The target is octanoyltransferase from Burkholderiales; the sequence shown may be a single domain of it.

Target sequence: MSILVRHLGLVDYETTYQAMRDFTQGRDSNTPDEIWVLEHPPVFTLGLAGDPSNLHDPSSHIPLVQVDRGGEITYHGPGQIVVYLLLDLRRLGLFVKELVSRIEQSLIDTLTDFAIQAERHPGAPGIYIAQNSAVALEYRGTKIAALGLKISKGCSYHGLALNVATDLGAFARIHPCGYEGLRTIDMQTLGIKDNKGTISQTLIGHLQKQLISI

Starting binder sequence: STLEEIRLEEFRAGVLAYANAVRRTFIEEGADERYLEQIDWLIGLFKKIDPSSELFQDNIEILLDFVARYAESQ

Predicted structure:
């Protein structure tokens, strides 16, 4: 059974969040898996592990939404590719750790295709610029993609966010009190000029390769 | 409160004891490496997640579903 890919464009966060939950609650063993590819207007989302005190711009017009994914606080906005993964793990024959690993690998492989060396950090979901990368020292170890999932009755929702050309200033507002170092990067800052559509198609291809059983 | 904190840490310890018992069973039965990787990942999460949180409960659900899948595969 193939995975349906839906390109949703720029869509409201809370509406899409409810749609993911409705899909997951209503699906059964005959419902095809889906990948939703999209962007959101500016929004901060607070995951189940998140601390709202890590957001250091409470006067911002960007809303903060409490959500049910794993992970901490993050930002979504135009120029960030968001991919939601609506998958039945039993049908795919995957454990949760394996799903997380395959998503991470899809991101690493995508970034490699654009000449960016990226890596996992044990215990820290997401994809980071590799320590052996040729980039300036200040960019090494910065986060270029976020990952956060919810698993309900063996089915996933939420997914990943890849920073192509996003508002790094918004990300700079998310940090533990007193920290000022660069934590987040996008592909544009690293010199990538390819359009978002090309990057998106590359990522979807790697995701399908990692997720489809042979 | 301190009493609530003690009760929550006892709850964490109970979940970890169960997960470690599952891990021992996998070793004794020669389970495929995939099962060991998954249980070790869950054990790591239970050590660091706040036991009062919804996230901790979500991972308990993941653990229980995973154990059921192992039992079905035997």
């Amino acid at each position: 059974m193939s995975i349906l890919v839906r390109h949703l464009g720029l869509v409201d966060y809370e509406t899409t969040y409810q749609a993911m939950r409705d899909f997951t609650q209503g699906r059964d063993s005959n419902t095809p898996d889906e990948i939703w590819v999209l962007e959101h207007p500016p929004v901060f989302t607070l995951g189940l592990a998140g601390d709202p005190s890590n957001l250091h711009d409470p006067s911002s017009h960007i809303p903060l939404v409490q959500v049910d994914r794993g992970g901490e606080i993050t930002y979504h906005g135009p120029g960030q590719i968001v991919v939601y993964l609506l998958l039945d793990l039993r049908r795919l024959g995957l454990f949760v750790k394996e799903l997380v690993s395959r998503i991470e690998q899809s991101l690493i492989d995508t970034l490699t295709d654009f000449a960016i060396q990226a890596e996992r950090h044990p215990g820290a979901p997401g994809i980071y610029i590799a320590q052996n990368s040729a980039v300036a020292l200040e960019y090494r170890g910065t986060k270029i993609a976020a990952l956060g999932l919810k698993i309900s009755k063996g089915c996933s929702y939420h997914g990943l966010a890849l920073n192509v050309a996003t508002d790094l200033g918004a990300f700079a507002r998310i940090h533990p009190c007193g920290y000022e170092g660069l934590r987040t990067i996008d592909m544009q800052t690293l010199g990538i000029k390819d359009n978002k559509g090309t990057i998106s198609q590359t990522l979807i291809g790697h995701l399908q390769k990692q997720l489809i059983s042979i | 409160s301190t009493l609530e904190e003690i009760r929550l840490e006892e709850f964490r310890a109970g979940v970890l004891a169960y997960a470690n018992a599952v891990r021992r069973t996998f070793i004794e039965e020669g389970a495929d490496e995939r099962y060991l990787e998954q249980i070790d990942w869950l054990i790591g999460l239970f050590k660091k997640i706040d036991p009062s949180s919804e996230l901790f409960q979500d991972n308990i659900e993941i653990l229980l579903d995973f154990v059921a899948r192992y039992a079905e595969s035997q």

Every structure described here is a computer model, and every binding effect was predicted from such models rather than measured.

## Variant 1: F66->L

It is through F66->L that the binder was modified, and its affinity for the target was predicted to rise. The variant became the template, meaning the best design so far, against which the next one was compared. Position 66 is on the binder's helix 3, where F66 packed against F95, a residue in a target loop. L66 kept that contact while giving up the aromatic ring. Since both side chains touch the same residue, the contacts do not explain the gain; a smaller hydrophobic group may simply fit better here.

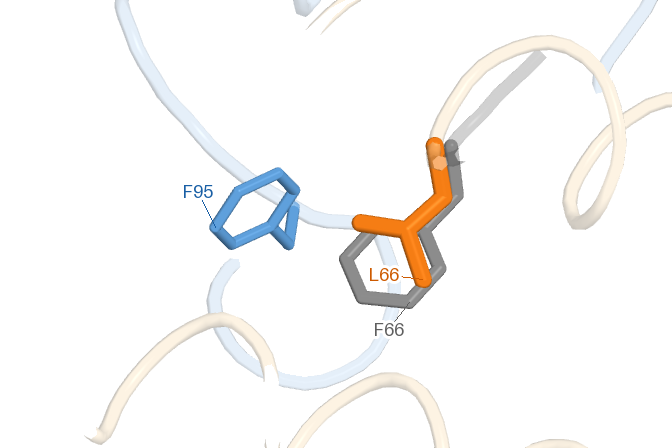
Close-up of F66->L, with the old side chain in gray, the new one in orange and target residue F95 in blue. Only one of the repeated predictions is pictured each time, with dashes for its possible hydrogen bonds; some don't hold up in repeat predictions, and the text doesn't count them.

## Variant 2: Q38->E

Once the Q38->E variant was considered, binding to the target was expected to stay about level with the template, so Q38 was kept. This residue is on the binder's helix 2. Its side chain packed on target F95 and hydrogen-bonded to the backbone of target K97. E38 kept both interactions and added packing on V96 and a hydrogen bond to that residue's backbone. The substitution also brought a negative charge close to the positively charged K97. On paper this is a richer set of contacts, yet no predicted benefit came with it, and the contacts do not say why.

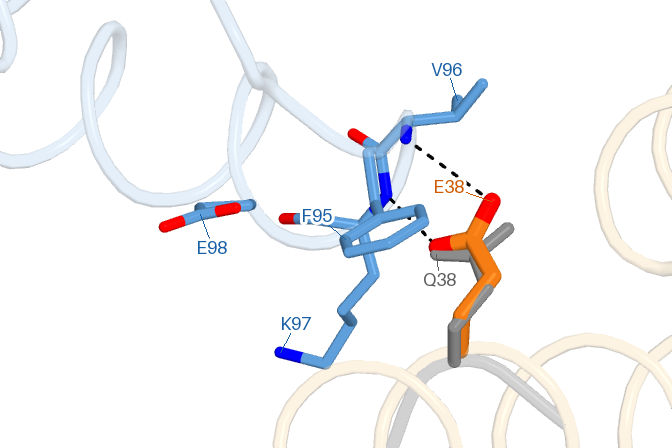
Close-up of Q38->E with target residues F95, V96, K97 and E98.

## Variant 3: W41->Y

The W41->Y variant was predicted to bind the target better, and it became the new template. W41, on helix 2 of the binder, had packed on target V96 and K97. Y41 was modelled against K97 only, so the substitution itself lost a contact. Elsewhere, binder E37 gained packing on K97, and binder L55 gained packing on G70 in a target loop. The improvement may owe something to a smaller aromatic side chain being easier to accommodate, with neighboring residues settling closer, but that is an inference.

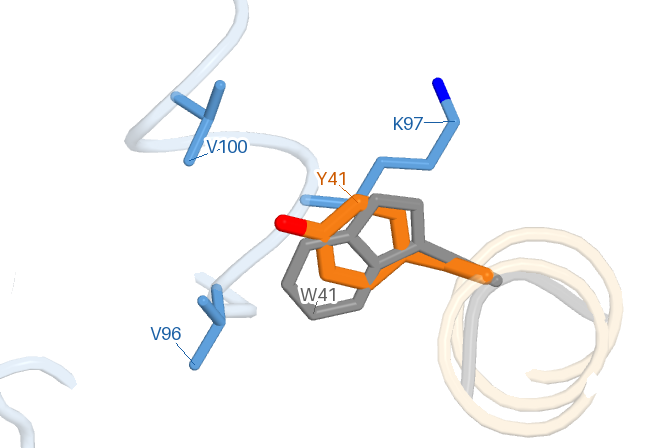
Close-up of W41->Y with target residues V96, K97 and V100.

## Variant 4: R34->I

It is through R34->I that the binder was modified, and its affinity for the target was predicted to fall sharply. The template kept R34. From helix 2, this arginine hydrogen-bonded to the backbone of target G93, packed on F95 and formed a salt bridge with target E98. For the I34 variant, the model did not settle on a reliable binding arrangement, so there are no new contacts to read. The likely reason for the loss is that isoleucine is uncharged and cannot replace either the salt bridge or the side-chain hydrogen bond.

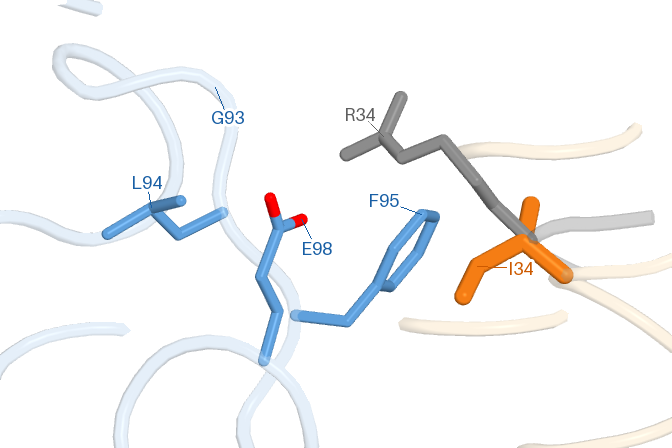
Close-up of R34->I with target residues G93, L94, F95 and E98.

## Variant 5: Q38->E

Once the Q38->E variant was considered again, now alongside Y41 instead of W41, binding was expected to increase relative to the template. E38 was carried forward. The changes at the position were the same as before: packing on target F95 was joined by packing on V96, and the hydrogen bond to the backbone of K97 by one to the backbone of V96. Binder E37 lost its packing on K97. The added interactions probably help, but they had also appeared in the W41 background without a gain. The value of this substitution therefore seems to depend on its surroundings, in a way the contacts do not reveal.

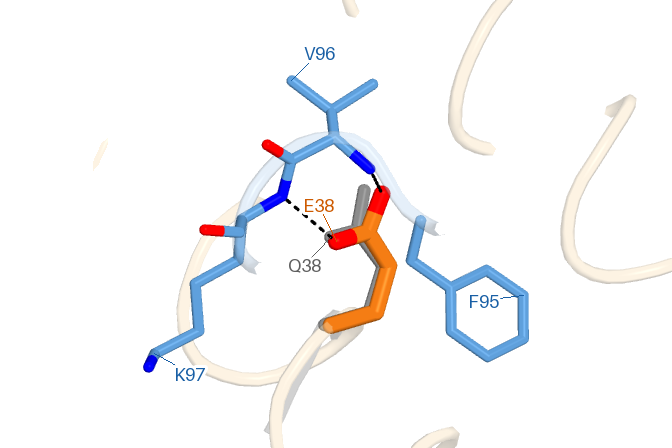
Close-up of Q38->E in the Y41 background with target residues F95, V96 and K97.

## Variant 6: Y35->D

The Y35->D variant was predicted to bind the target far worse, and Y35 stayed. This helix 2 tyrosine packed on target F95, one aromatic side chain against another. With D35, no dependable placement of the binder on the target emerged, so its contacts cannot be described. A small, charged side chain is a poor partner for the hydrophobic ring of F95, which probably accounts for much of the loss.

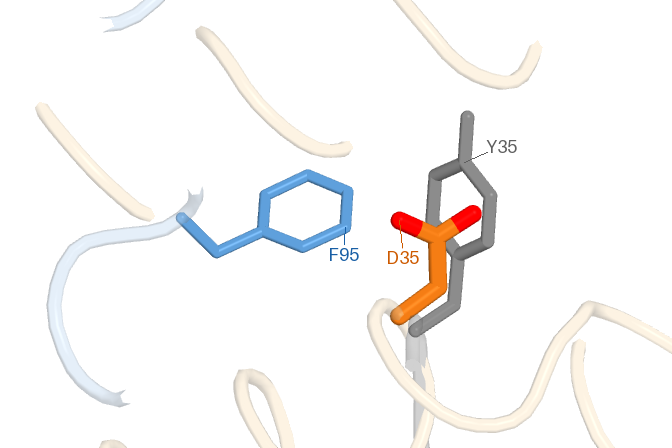
Close-up of Y35->D, with the variant laid onto the earlier design's pose and target residue F95 shown.

## Variant 7: E38->D

It is through E38->D that the binder was modified, and its affinity for the target was predicted to fall by a large margin. E38 remained in the template. D38 kept the negative charge and, in the model, every listed contact: packing on target F95 and V96, and hydrogen bonds to the backbones of V96 and K97. Other parts of the interface shifted. Binder Y41 lost its packing on V96 and L55 its packing on G70, while E61 gained a hydrogen bond to the backbone of target K153 and the backbone of D65 gained one to R90. Aspartate's shorter side chain may hold this position less well, but the contacts at residue 38 do not show it.

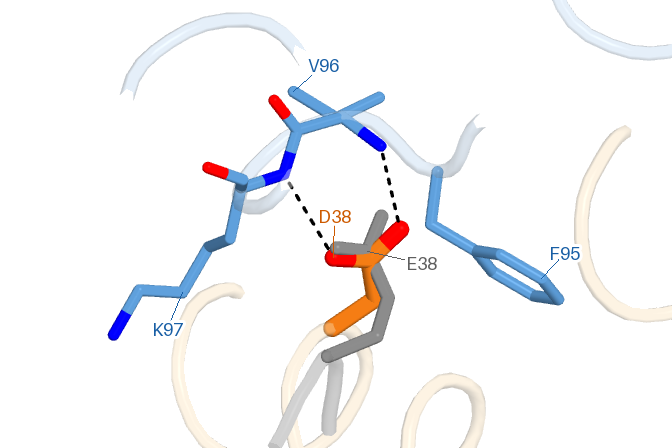
Close-up of E38->D with target residues F95, V96 and K97.

## Variant 8: R34->K

Once the R34->K variant was considered, binding was expected to decrease relative to the template, so R34 was retained. Lysine preserved the positive charge and the packing on target F95. It lost the hydrogen bond to the backbone of G93, as well as both the packing on E98 and the salt bridge with it. K34 also sat near target R102, a residue of like charge. Positive charge alone therefore seems insufficient here; the lost pairing with E98 is a plausible cause.

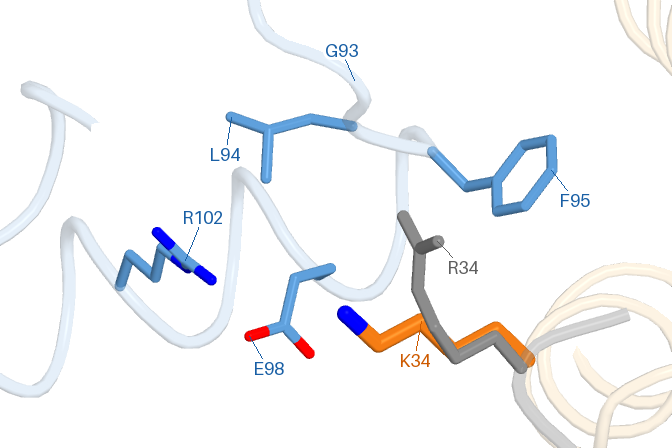
Close-up of R34->K with target residues G93, L94, F95, E98 and R102.

## Variant 9: R69->S

The R69->S variant was predicted to bind the target worse, and the template was unchanged. R69 is on the binder's helix 3. It packed on target R90 and F95 and hydrogen-bonded to the backbone of L94, despite the like charge of R90 nearby. S69 made only slight contact with F95, and binder E72 lost its salt bridge with R90. Serine is probably too small to span the area that arginine covered.

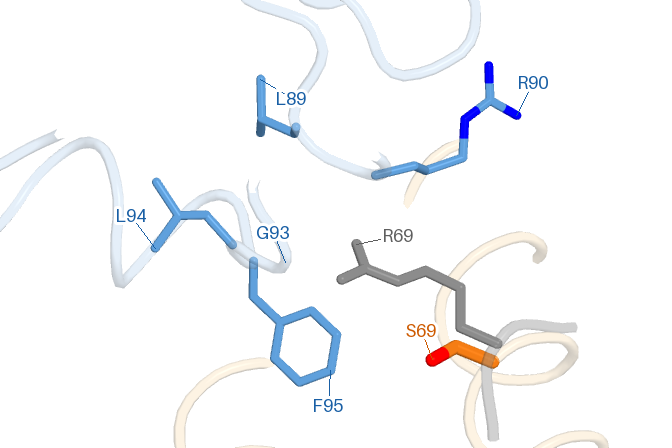
Close-up of R69->S with target residues L89, R90, G93, L94 and F95.

## Variant 10: Y35->L

It is through Y35->L that the binder was modified, and its affinity for the target was predicted to fall steeply. Y35 was kept. L35 still packed on target F95, so hydrophobic contact in itself was not enough. What leucine lacks is the aromatic ring and its hydroxyl group, and losing the ring is a likely part of the problem.

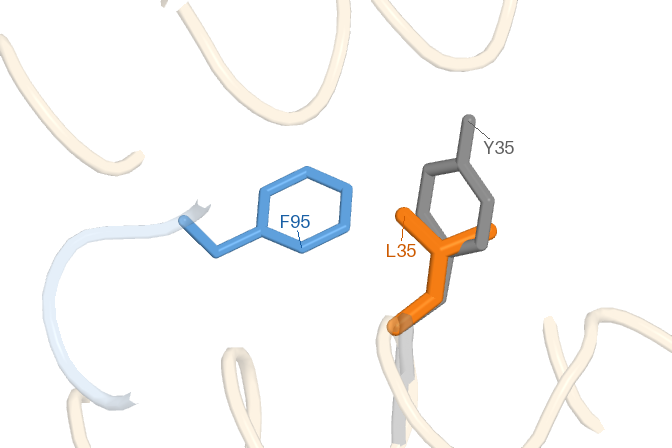
Close-up of Y35->L with target residue F95.

## Variant 11: Y35->S

Once the Y35->S variant was considered, binding was expected to decrease greatly relative to the template, which kept its tyrosine. S35 retained a hydroxyl group but little else, and its contact with target F95 was minimal. The small side chain probably leaves the aromatic surface of F95 largely unsatisfied.

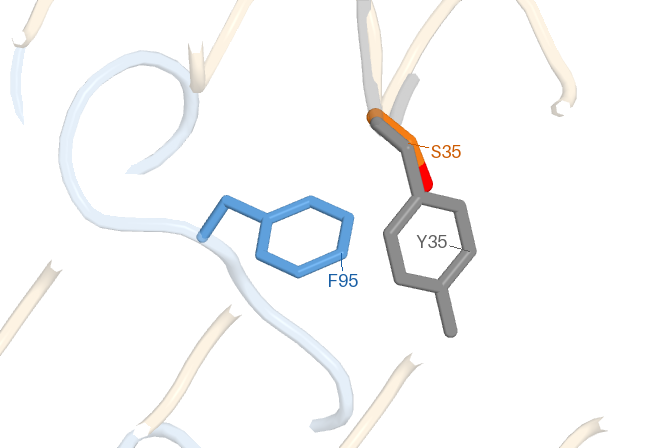
Close-up of Y35->S with target residue F95.

## Variant 12: R69->K

The R69->K variant was predicted to bind the target much worse, so R69 stayed in place. K69 still packed on target F95, but it lost the packing on R90 and the hydrogen bond to the backbone of L94. The salt bridge between binder E72 and target R90 disappeared too. Keeping the positive charge evidently did not preserve what arginine provided. The contacts do not explain why lysine fared worse than serine had.

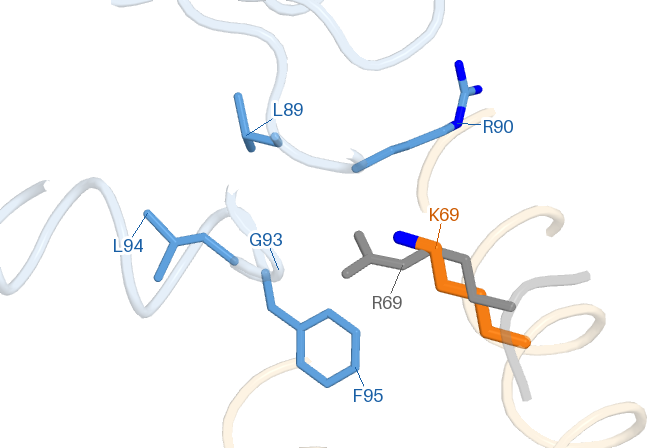
Close-up of R69->K with target residues L89, R90, G93, L94 and F95.

## Variant 13: E38->V

It is through E38->V that the binder was modified, and its affinity for the target was predicted to drop heavily. E38 was retained. The model gave no trustworthy placement for this variant, so V38 has no contacts to compare. Valine's side chain cannot form the hydrogen bonds that E38 made to the backbones of target V96 and K97, which is the probable cause.

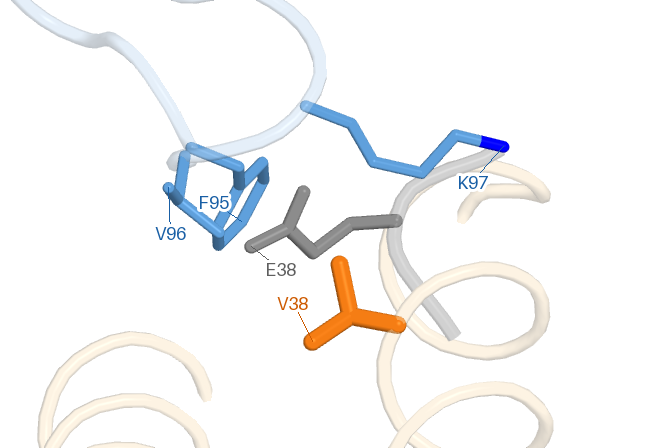
Close-up of E38->V with target residues F95, V96 and K97.

## Variant 14: I62->M

Once the I62->M variant was considered, binding was expected to decrease relative to the template, and I62 was kept. On the binder's helix 3, I62 packed on target V96 and I151, a hydrophobic pairing. M62 touched the same two residues, so the contact list does not account for the loss. Methionine's longer, more flexible side chain may pack less well in this spot.

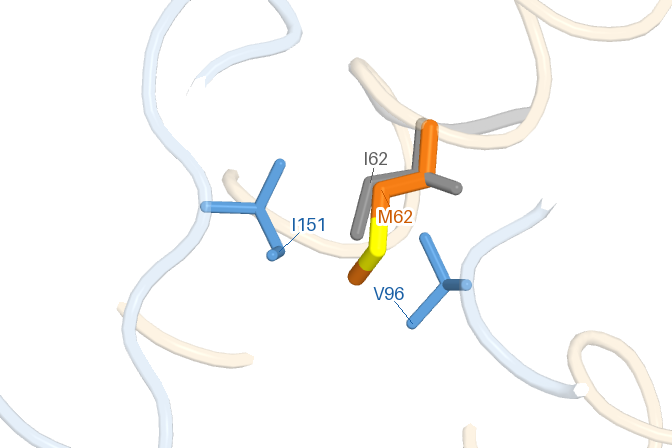
Close-up of I62->M with target residues V96 and I151.

## Variant 15: L66->M

The L66->M variant was predicted to bind the target far worse, leaving L66 in the template. M66 still packed on target F95, while binder L55 lost its packing on G70. Leucine and methionine are both hydrophobic, so polarity is not the issue. Methionine's greater flexibility could be, though the contacts do not settle it.

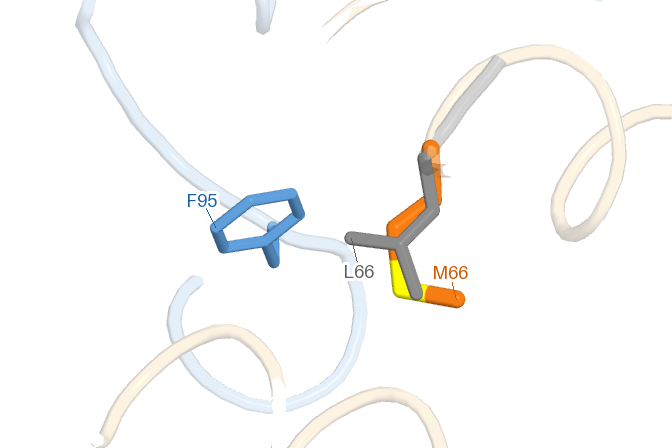
Close-up of L66->M with target residue F95.

## Variant 16: I62->V

It is through I62->V that the binder was modified, and its affinity for the target was predicted to hold about steady. The template kept I62. V62 packed on the same target residues, V96 and I151. Valine is slightly smaller but still hydrophobic and branched, which probably suffices here.

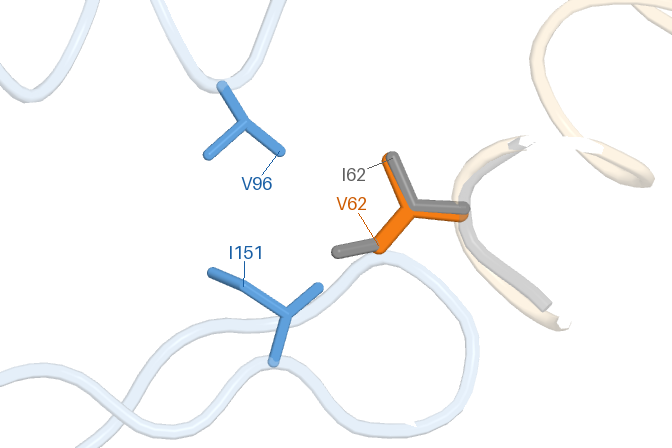
Close-up of I62->V with target residues V96 and I151.

## Final design

The best design overall carries F66->L/W41->Y/Q38->E and is predicted to bind far better than the starting binder.

Final binder sequence: STLEEIRLEEFRAGVLAYANAVRRTFIEEGADERYLEEIDYLIGLFKKIDPSSELFQDNIEILLDLVARYAESQ

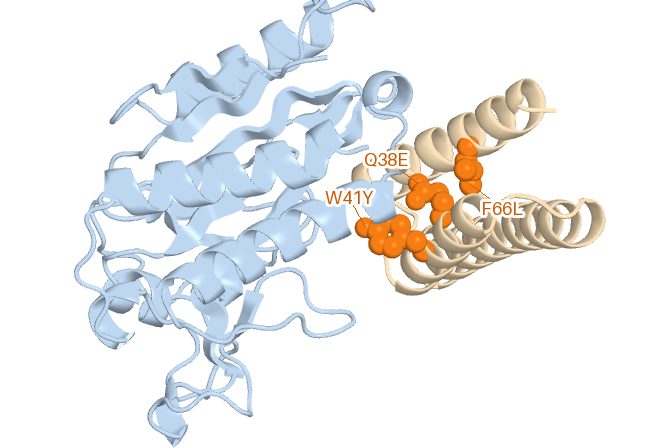
The whole final complex, with the target in pale blue, the binder in pale orange and the side chains that differ from the start as orange spheres.

## What this target wants from a binder

The predictions favor a binder that surrounds target F95 and reaches the exposed backbone beside it. Position 35 should be tyrosine: aspartate, leucine and serine were all predicted to be far worse, which points to an aromatic side chain. Positions 34 and 69 should be arginine. Lysine was predicted to be worse at both, so charge alone does not meet the need.

Position 38 favors glutamate, although its advantage over glutamine appeared only with Y41 present. Aspartate and valine are best avoided there. Position 41 favored tyrosine over tryptophan in the one comparison made. At position 66, leucine was preferred to both phenylalanine and methionine, while position 62 accepts isoleucine or valine but not methionine as readily.

The acidic residues E54 and D58, modelled in salt bridges with target K150, and D65 and E72, modelled with R90, were never varied. Keeping them is sensible, but their importance is inferred from contacts alone.